User: The target is a sulfur carrier protein, with the sequence MVKVNGKEADNAIGLSLEDFLISEGYLIDKIVVELNGEIMPKPQYKQTNIKDGDSLEVISFVGGG

The starting antibody Fv, heavy and light variable domains, is VH: QVQLVQSGAEVKKPGSSVKVSCKASGGNISDYLISWVRQAPGQGLEWMGWIIPYDGITNYAQKFQGRVIITADESSNTAYMELNSLKSEDTAVYYCAKRRLYDPYVSSSDYSYALDIWGQGTMVTVSS VL: DIVLTQTPLSLPVSLGDQASISCRSSQSLLNSNGNTYLHWYLQKPGQSPKLLIYKVSNRASGVPDRFSGSGSGTDFTLKISRVEAEDLGVYFCSQQTAKLGYTFGAGTKLELK

Where do they meet?

Reply: The site spans target strands carrying Val32, Glu34, Glu57 and Ile59, the loop from Asn36 to Pro41, and a short helix from Lys42 to Gln44, with Asn5, Gly6 and Phe61 at its edges. Numbering is sequential along each chain, not a standard antibody scheme. Every structure and outcome here is computed, not measured.

User: The first trial puts glutamine in place of heavy Tyr102. What happens?

Reply: It ranks far worse. This CDR-H3 tyrosine lies against the target's Glu38, Met40, Pro41 and Gln44, while its backbone hydrogen-bonds to that of Ile39. With glutamine, no reliable complex is predicted, suggesting that this surface needs a broad ring.

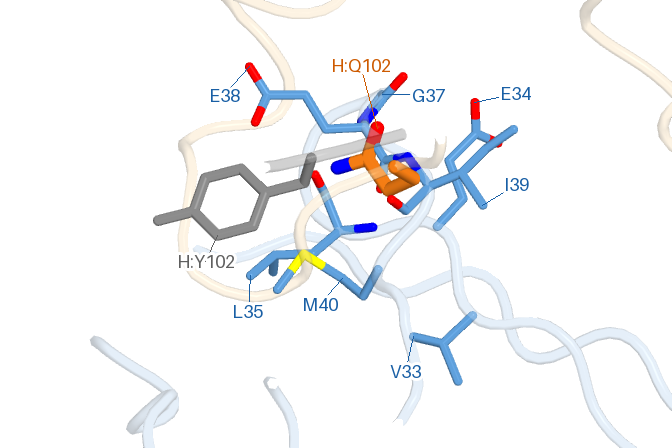
Glutamine in place of heavy Tyr102, overlaid on the earlier pose near target Glu38, Ile39 and Met40, with the old side chain gray, the new orange and the target blue. The close-ups each come from a single predicted structure, whose polar contacts are dashed; a bond that most other predictions lack is treated as absent in the text.

User: What about phenylalanine in place of light Tyr37?

Reply: The ranking hardly moves, so the starting design remains the incumbent. Either ring rests on target Gly37 from CDR-L1, so the hydroxyl appears dispensable. Heavy Tyr102 and Tyr111 give up some packing, at no evident cost.

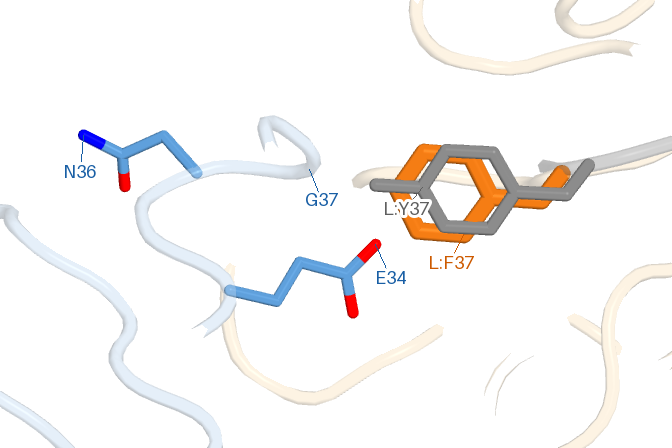
Phenylalanine in place of light Tyr37, near target Glu34, Asn36 and Gly37.

User: And tryptophan in place of heavy Tyr54?

Reply: Predicted affinity falls sharply. In CDR-H2, the tyrosine covers target Pro41, Lys42 and Pro43 and hydrogen-bonds to the Lys42 backbone. Tryptophan yields no dependable pose, perhaps because its larger ring cannot reproduce that fit at the start of the helix.

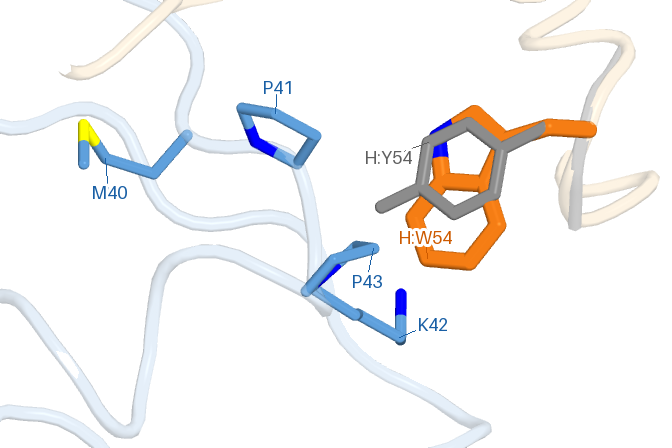
Tryptophan in place of heavy Tyr54, overlaid on the earlier pose by target Pro41, Lys42 and Pro43.

User: How does tyrosine do in place of light Gln96?

Reply: It makes a much poorer predicted binder. The CDR-L3 glutamine hydrogen-bonds to target Glu34, whereas the tyrosine variant has no trustworthy placement. A rigid ring may be unable to reach the carboxylate without crowding its neighbors.

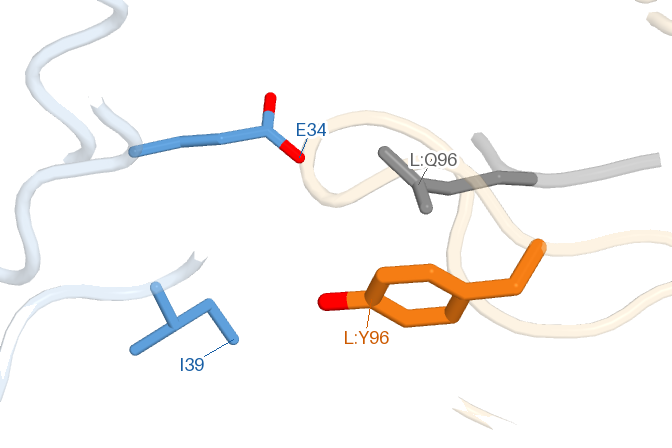
Tyrosine in place of light Gln96, near target Glu34 and Ile39.

User: What does threonine in place of heavy Tyr54 do?

Reply: The modelled interaction gets far weaker, and the pose is uncertain. Threonine has a hydroxyl but is probably too short to span target Pro41 to Pro43. Taken with tryptophan, this suggests a need for tyrosine's particular shape and reach.

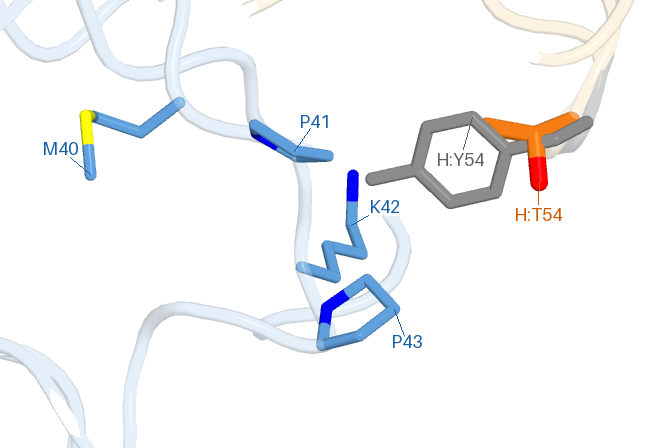
Threonine in place of heavy Tyr54, overlaid on the earlier pose by target Pro41, Lys42 and Pro43.

User: And tryptophan in place of heavy Tyr102?

Reply: This ranks far better and becomes the incumbent. Tryptophan keeps the backbone hydrogen bond to target Ile39 and the packing on Glu38, Met40 and Gln44, though Pro41 drops away. It finds no new partner, so the likely benefit is fuller coverage of the same surface, which also fits the glutamine result.

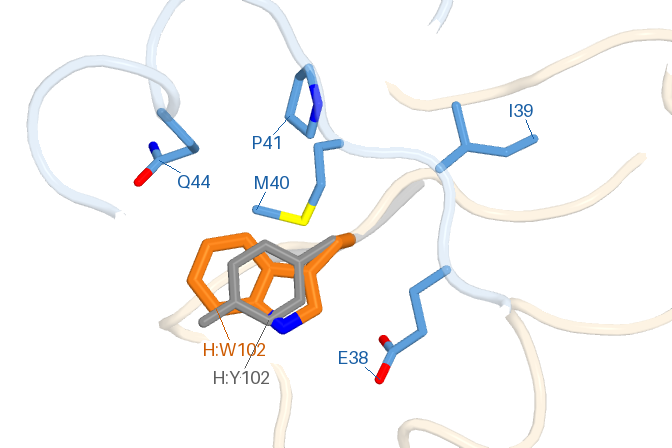
Tryptophan in place of heavy Tyr102, among target Glu38, Ile39, Met40, Pro41 and Gln44.

User: What about tryptophan in place of heavy Tyr113?

Reply: Predicted affinity falls, so tyrosine stays. Both rings lie on target Gly37 and Glu38 from CDR-H3, and the contacts do not explain the difference.

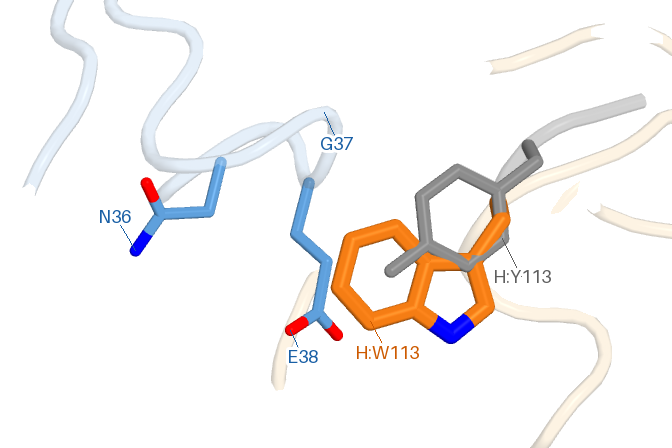
Tryptophan in place of heavy Tyr113, beside target Asn36, Gly37 and Glu38.

User: And tyrosine in place of heavy Pro104?

Reply: That variant ranks far worse. Proline touches target Gln44, while tyrosine leaves the complex without a credible pose. Proline restricts the backbone, so it may hold CDR-H3 in shape, or the space may simply be too small for tyrosine.

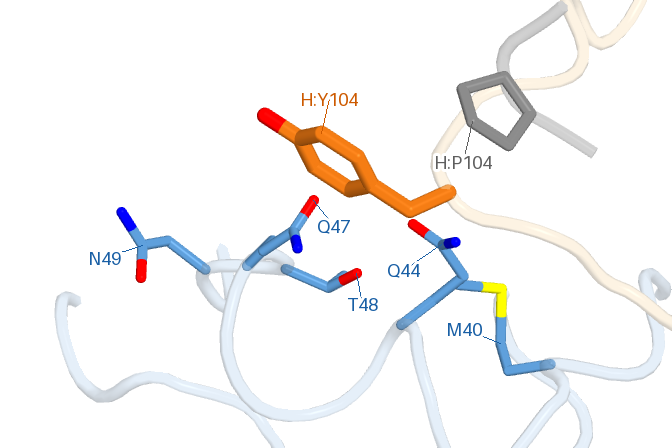
Tyrosine in place of heavy Pro104, overlaid on the earlier pose near target Met40, Gln44 and Thr48.

User: How does threonine fare in place of light Asn35?

Reply: It gives a much poorer predicted binder. The asparagine only grazes target Asn36, threonine makes no lasting contact, and heavy Trp102 picks up Pro41. Such small shifts do not account for the drop; the asparagine may help shape CDR-L1.

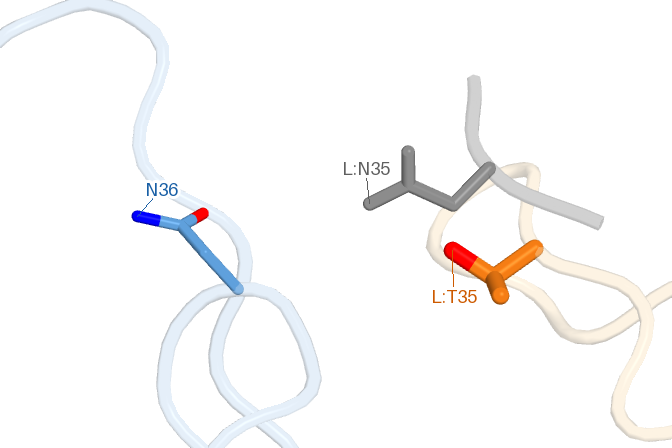
Threonine in place of light Asn35, near target Asn36.

User: What about arginine in place of light Ser32?

Reply: The modelled interaction gets stronger, and this design takes over as incumbent. The CDR-L1 serine only rests against target Lys3. Arginine forms a salt bridge with Glu57, hydrogen-bonds to the Asn5 backbone and lies along Asn5 and Gly6. Heavy Trp102 gains Pro41, while heavy Leu33 leaves Ile39 and heavy Arg99 loses its salt bridge to Glu34. Arginine's reach and charge seem to outweigh those losses.

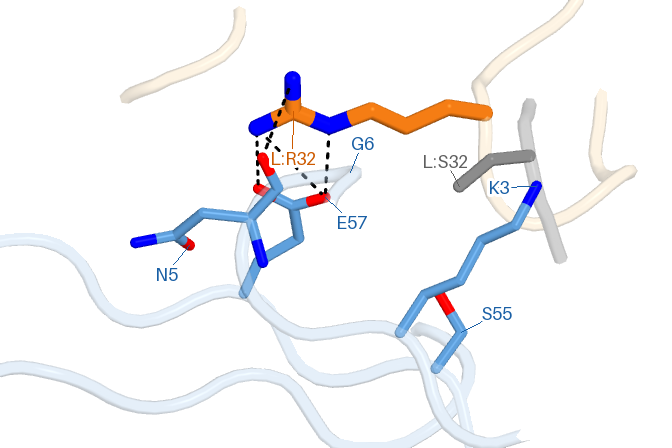
Arginine in place of light Ser32, near target Lys3, Asn5, Gly6 and Glu57.

User: And histidine in place of heavy Pro104?

Reply: Predicted affinity falls steeply. Where proline meets target Gln44, histidine gives no convincing complex. As with tyrosine, added bulk or a looser loop could be responsible.

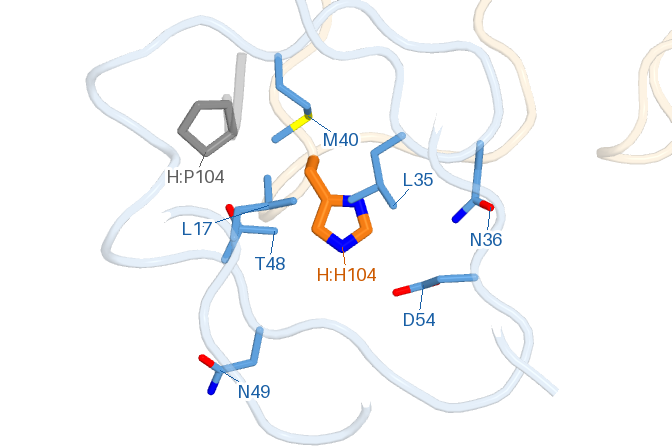
Histidine in place of heavy Pro104, overlaid on the earlier pose near target Leu35, Met40 and Thr48.

User: What happens with tyrosine in place of light Leu100?

Reply: The design ranks far worse, with no reliable pose. Leucine reaches from CDR-L3 to nestle against target Glu34, Ile39 and Ile59. That largely nonpolar spot probably suits a compact aliphatic side chain more than a long ring with a polar tip.

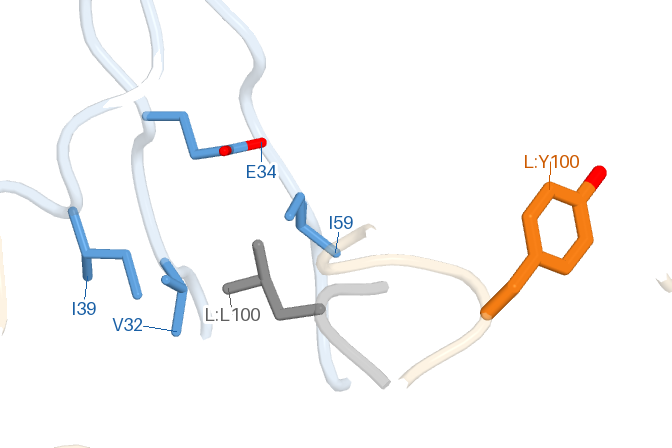
Tyrosine in place of light Leu100, overlaid on the earlier pose by target Glu34, Ile39 and Ile59.

User: And tyrosine in place of light Arg32?

Reply: The modelled interaction gets much weaker. Tyrosine leans on target Lys3 and Gly6 but gives up the Glu57 salt bridge and the Asn5 hydrogen bond. Among other shifts, light Gln96 and Leu100 lose Glu34, while light Ala98 gains it. Length without positive charge appears to be of little use here.

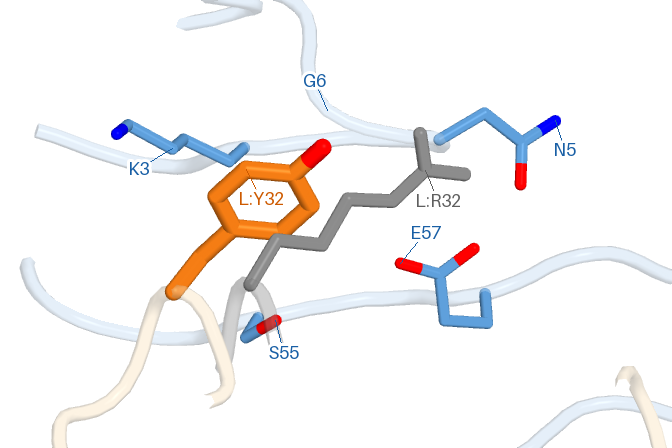
Tyrosine in place of light Arg32, near target Lys3, Asn5, Gly6 and Glu57.

User: How about arginine in place of light Gln96?

Reply: Predicted affinity rises, making this the new incumbent. The hydrogen bond to target Glu34 becomes a salt bridge, and heavy Tyr54 regains its hold on Pro41 and Lys42. Unlike tyrosine, arginine is flexible and positive, which plausibly lets it fit the space and complement the acid.

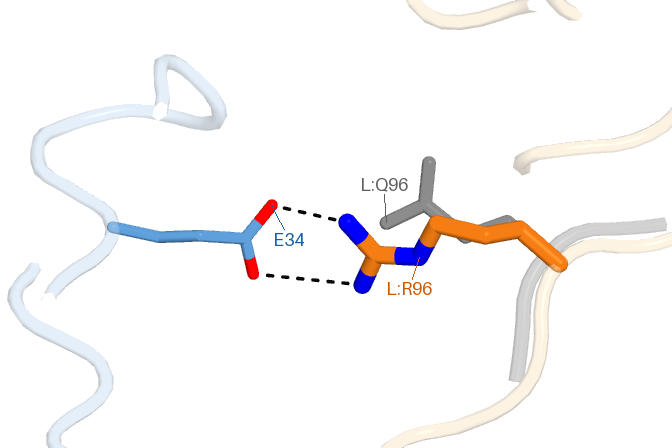
Arginine in place of light Gln96, beside target Glu34.

User: And histidine in place of heavy Tyr111?

Reply: It ranks about level, so the incumbent stands. The CDR-H3 tyrosine lies on target Glu38, whereas histidine has no consistent contact. Heavy Trp102 loses a hydrogen bond to Glu38, but heavy Ser108 forms one and Ser112 moves against that glutamate, which may compensate.

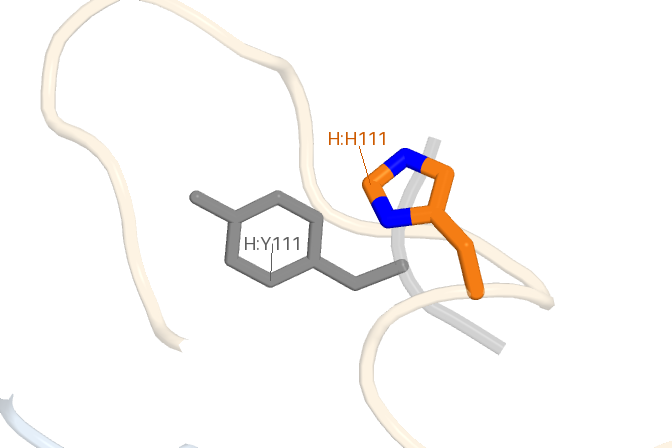
Histidine in place of heavy Tyr111, with the old binder overlaid on the new pose and no target residue close enough to draw.

User: What does arginine do in place of light Tyr37?

Reply: It is a poorer predicted binder. Tyrosine just brushes target Gly37, while arginine forms salt bridges with Glu34 and Glu57. Light Asn33 gains hydrogen bonds to Gly6 and Ser55, and heavy Leu33 returns to Ile39, but light Arg32 loses its bond to Asn5 and light Leu100 leaves Ile39. Both acids already have arginine partners, so another may crowd them. The ring, which phenylalanine keeps, may also matter.

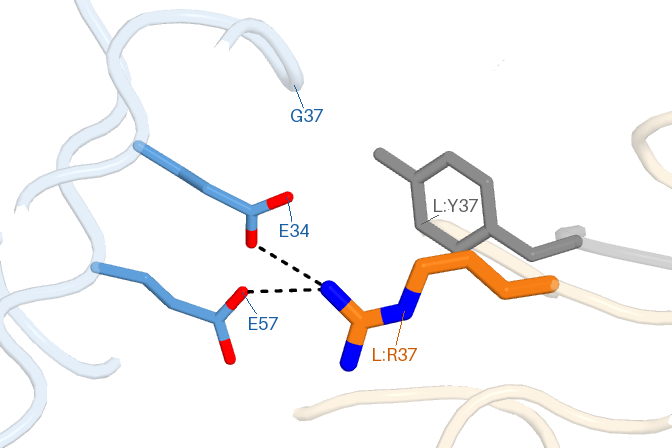
Arginine in place of light Tyr37, near target Glu34, Gly37 and Glu57.

User: Which design is best overall?

Reply: The one carrying heavy Trp102, light Arg32 and light Arg96. It ranks far better than the start, and its interface is predicted with confidence. Its sequence is VH: QVQLVQSGAEVKKPGSSVKVSCKASGGNISDYLISWVRQAPGQGLEWMGWIIPYDGITNYAQKFQGRVIITADESSNTAYMELNSLKSEDTAVYYCAKRRLWDPYVSSSDYSYALDIWGQGTMVTVSS VL: DIVLTQTPLSLPVSLGDQASISCRSSQSLLNRNGNTYLHWYLQKPGQSPKLLIYKVSNRASGVPDRFSGSGSGTDFTLKISRVEAEDLGVYFCSQRTAKLGYTFGAGTKLELK

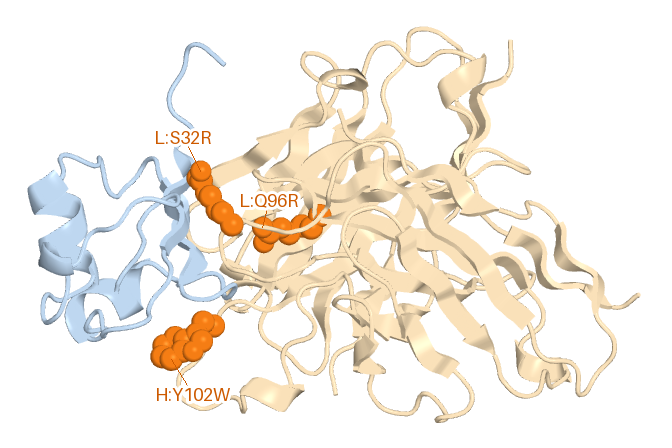
The whole final complex, with the target pale blue, the binder pale orange and the side chains that differ from the start as orange spheres.

User: So what does this target want from a binder?

Reply: The predictions favor a large aromatic at heavy 102, best tryptophan among those tried, covering target Glu38, Met40 and Gln44 with its backbone paired to Ile39. They favor arginine at light 32 for Glu57 and at light 96 for Glu34, which heavy Arg99 also engages. Heavy 54 prefers tyrosine against Pro41 to Pro43, heavy 104 proline, and light 100 leucine against Ile39 and Ile59.

Heavy Trp50, Ile52, Ile57 and Asn59 cover the target's Val32 and Phe61 patch, heavy Asp55 pairs with Lys42, and heavy Leu101 rests on Ile39 and Pro41, though no trial tests them. Phenylalanine at light 37 and histidine at heavy 111 are tolerated.

The predictions argue against glutamine at heavy 102, resizing heavy Tyr54, aromatics at heavy 104 or light 32, 96 and 100, tryptophan at heavy 113, and threonine at light 35. They also disfavor arginine at light 37, where the nearby acids are already paired.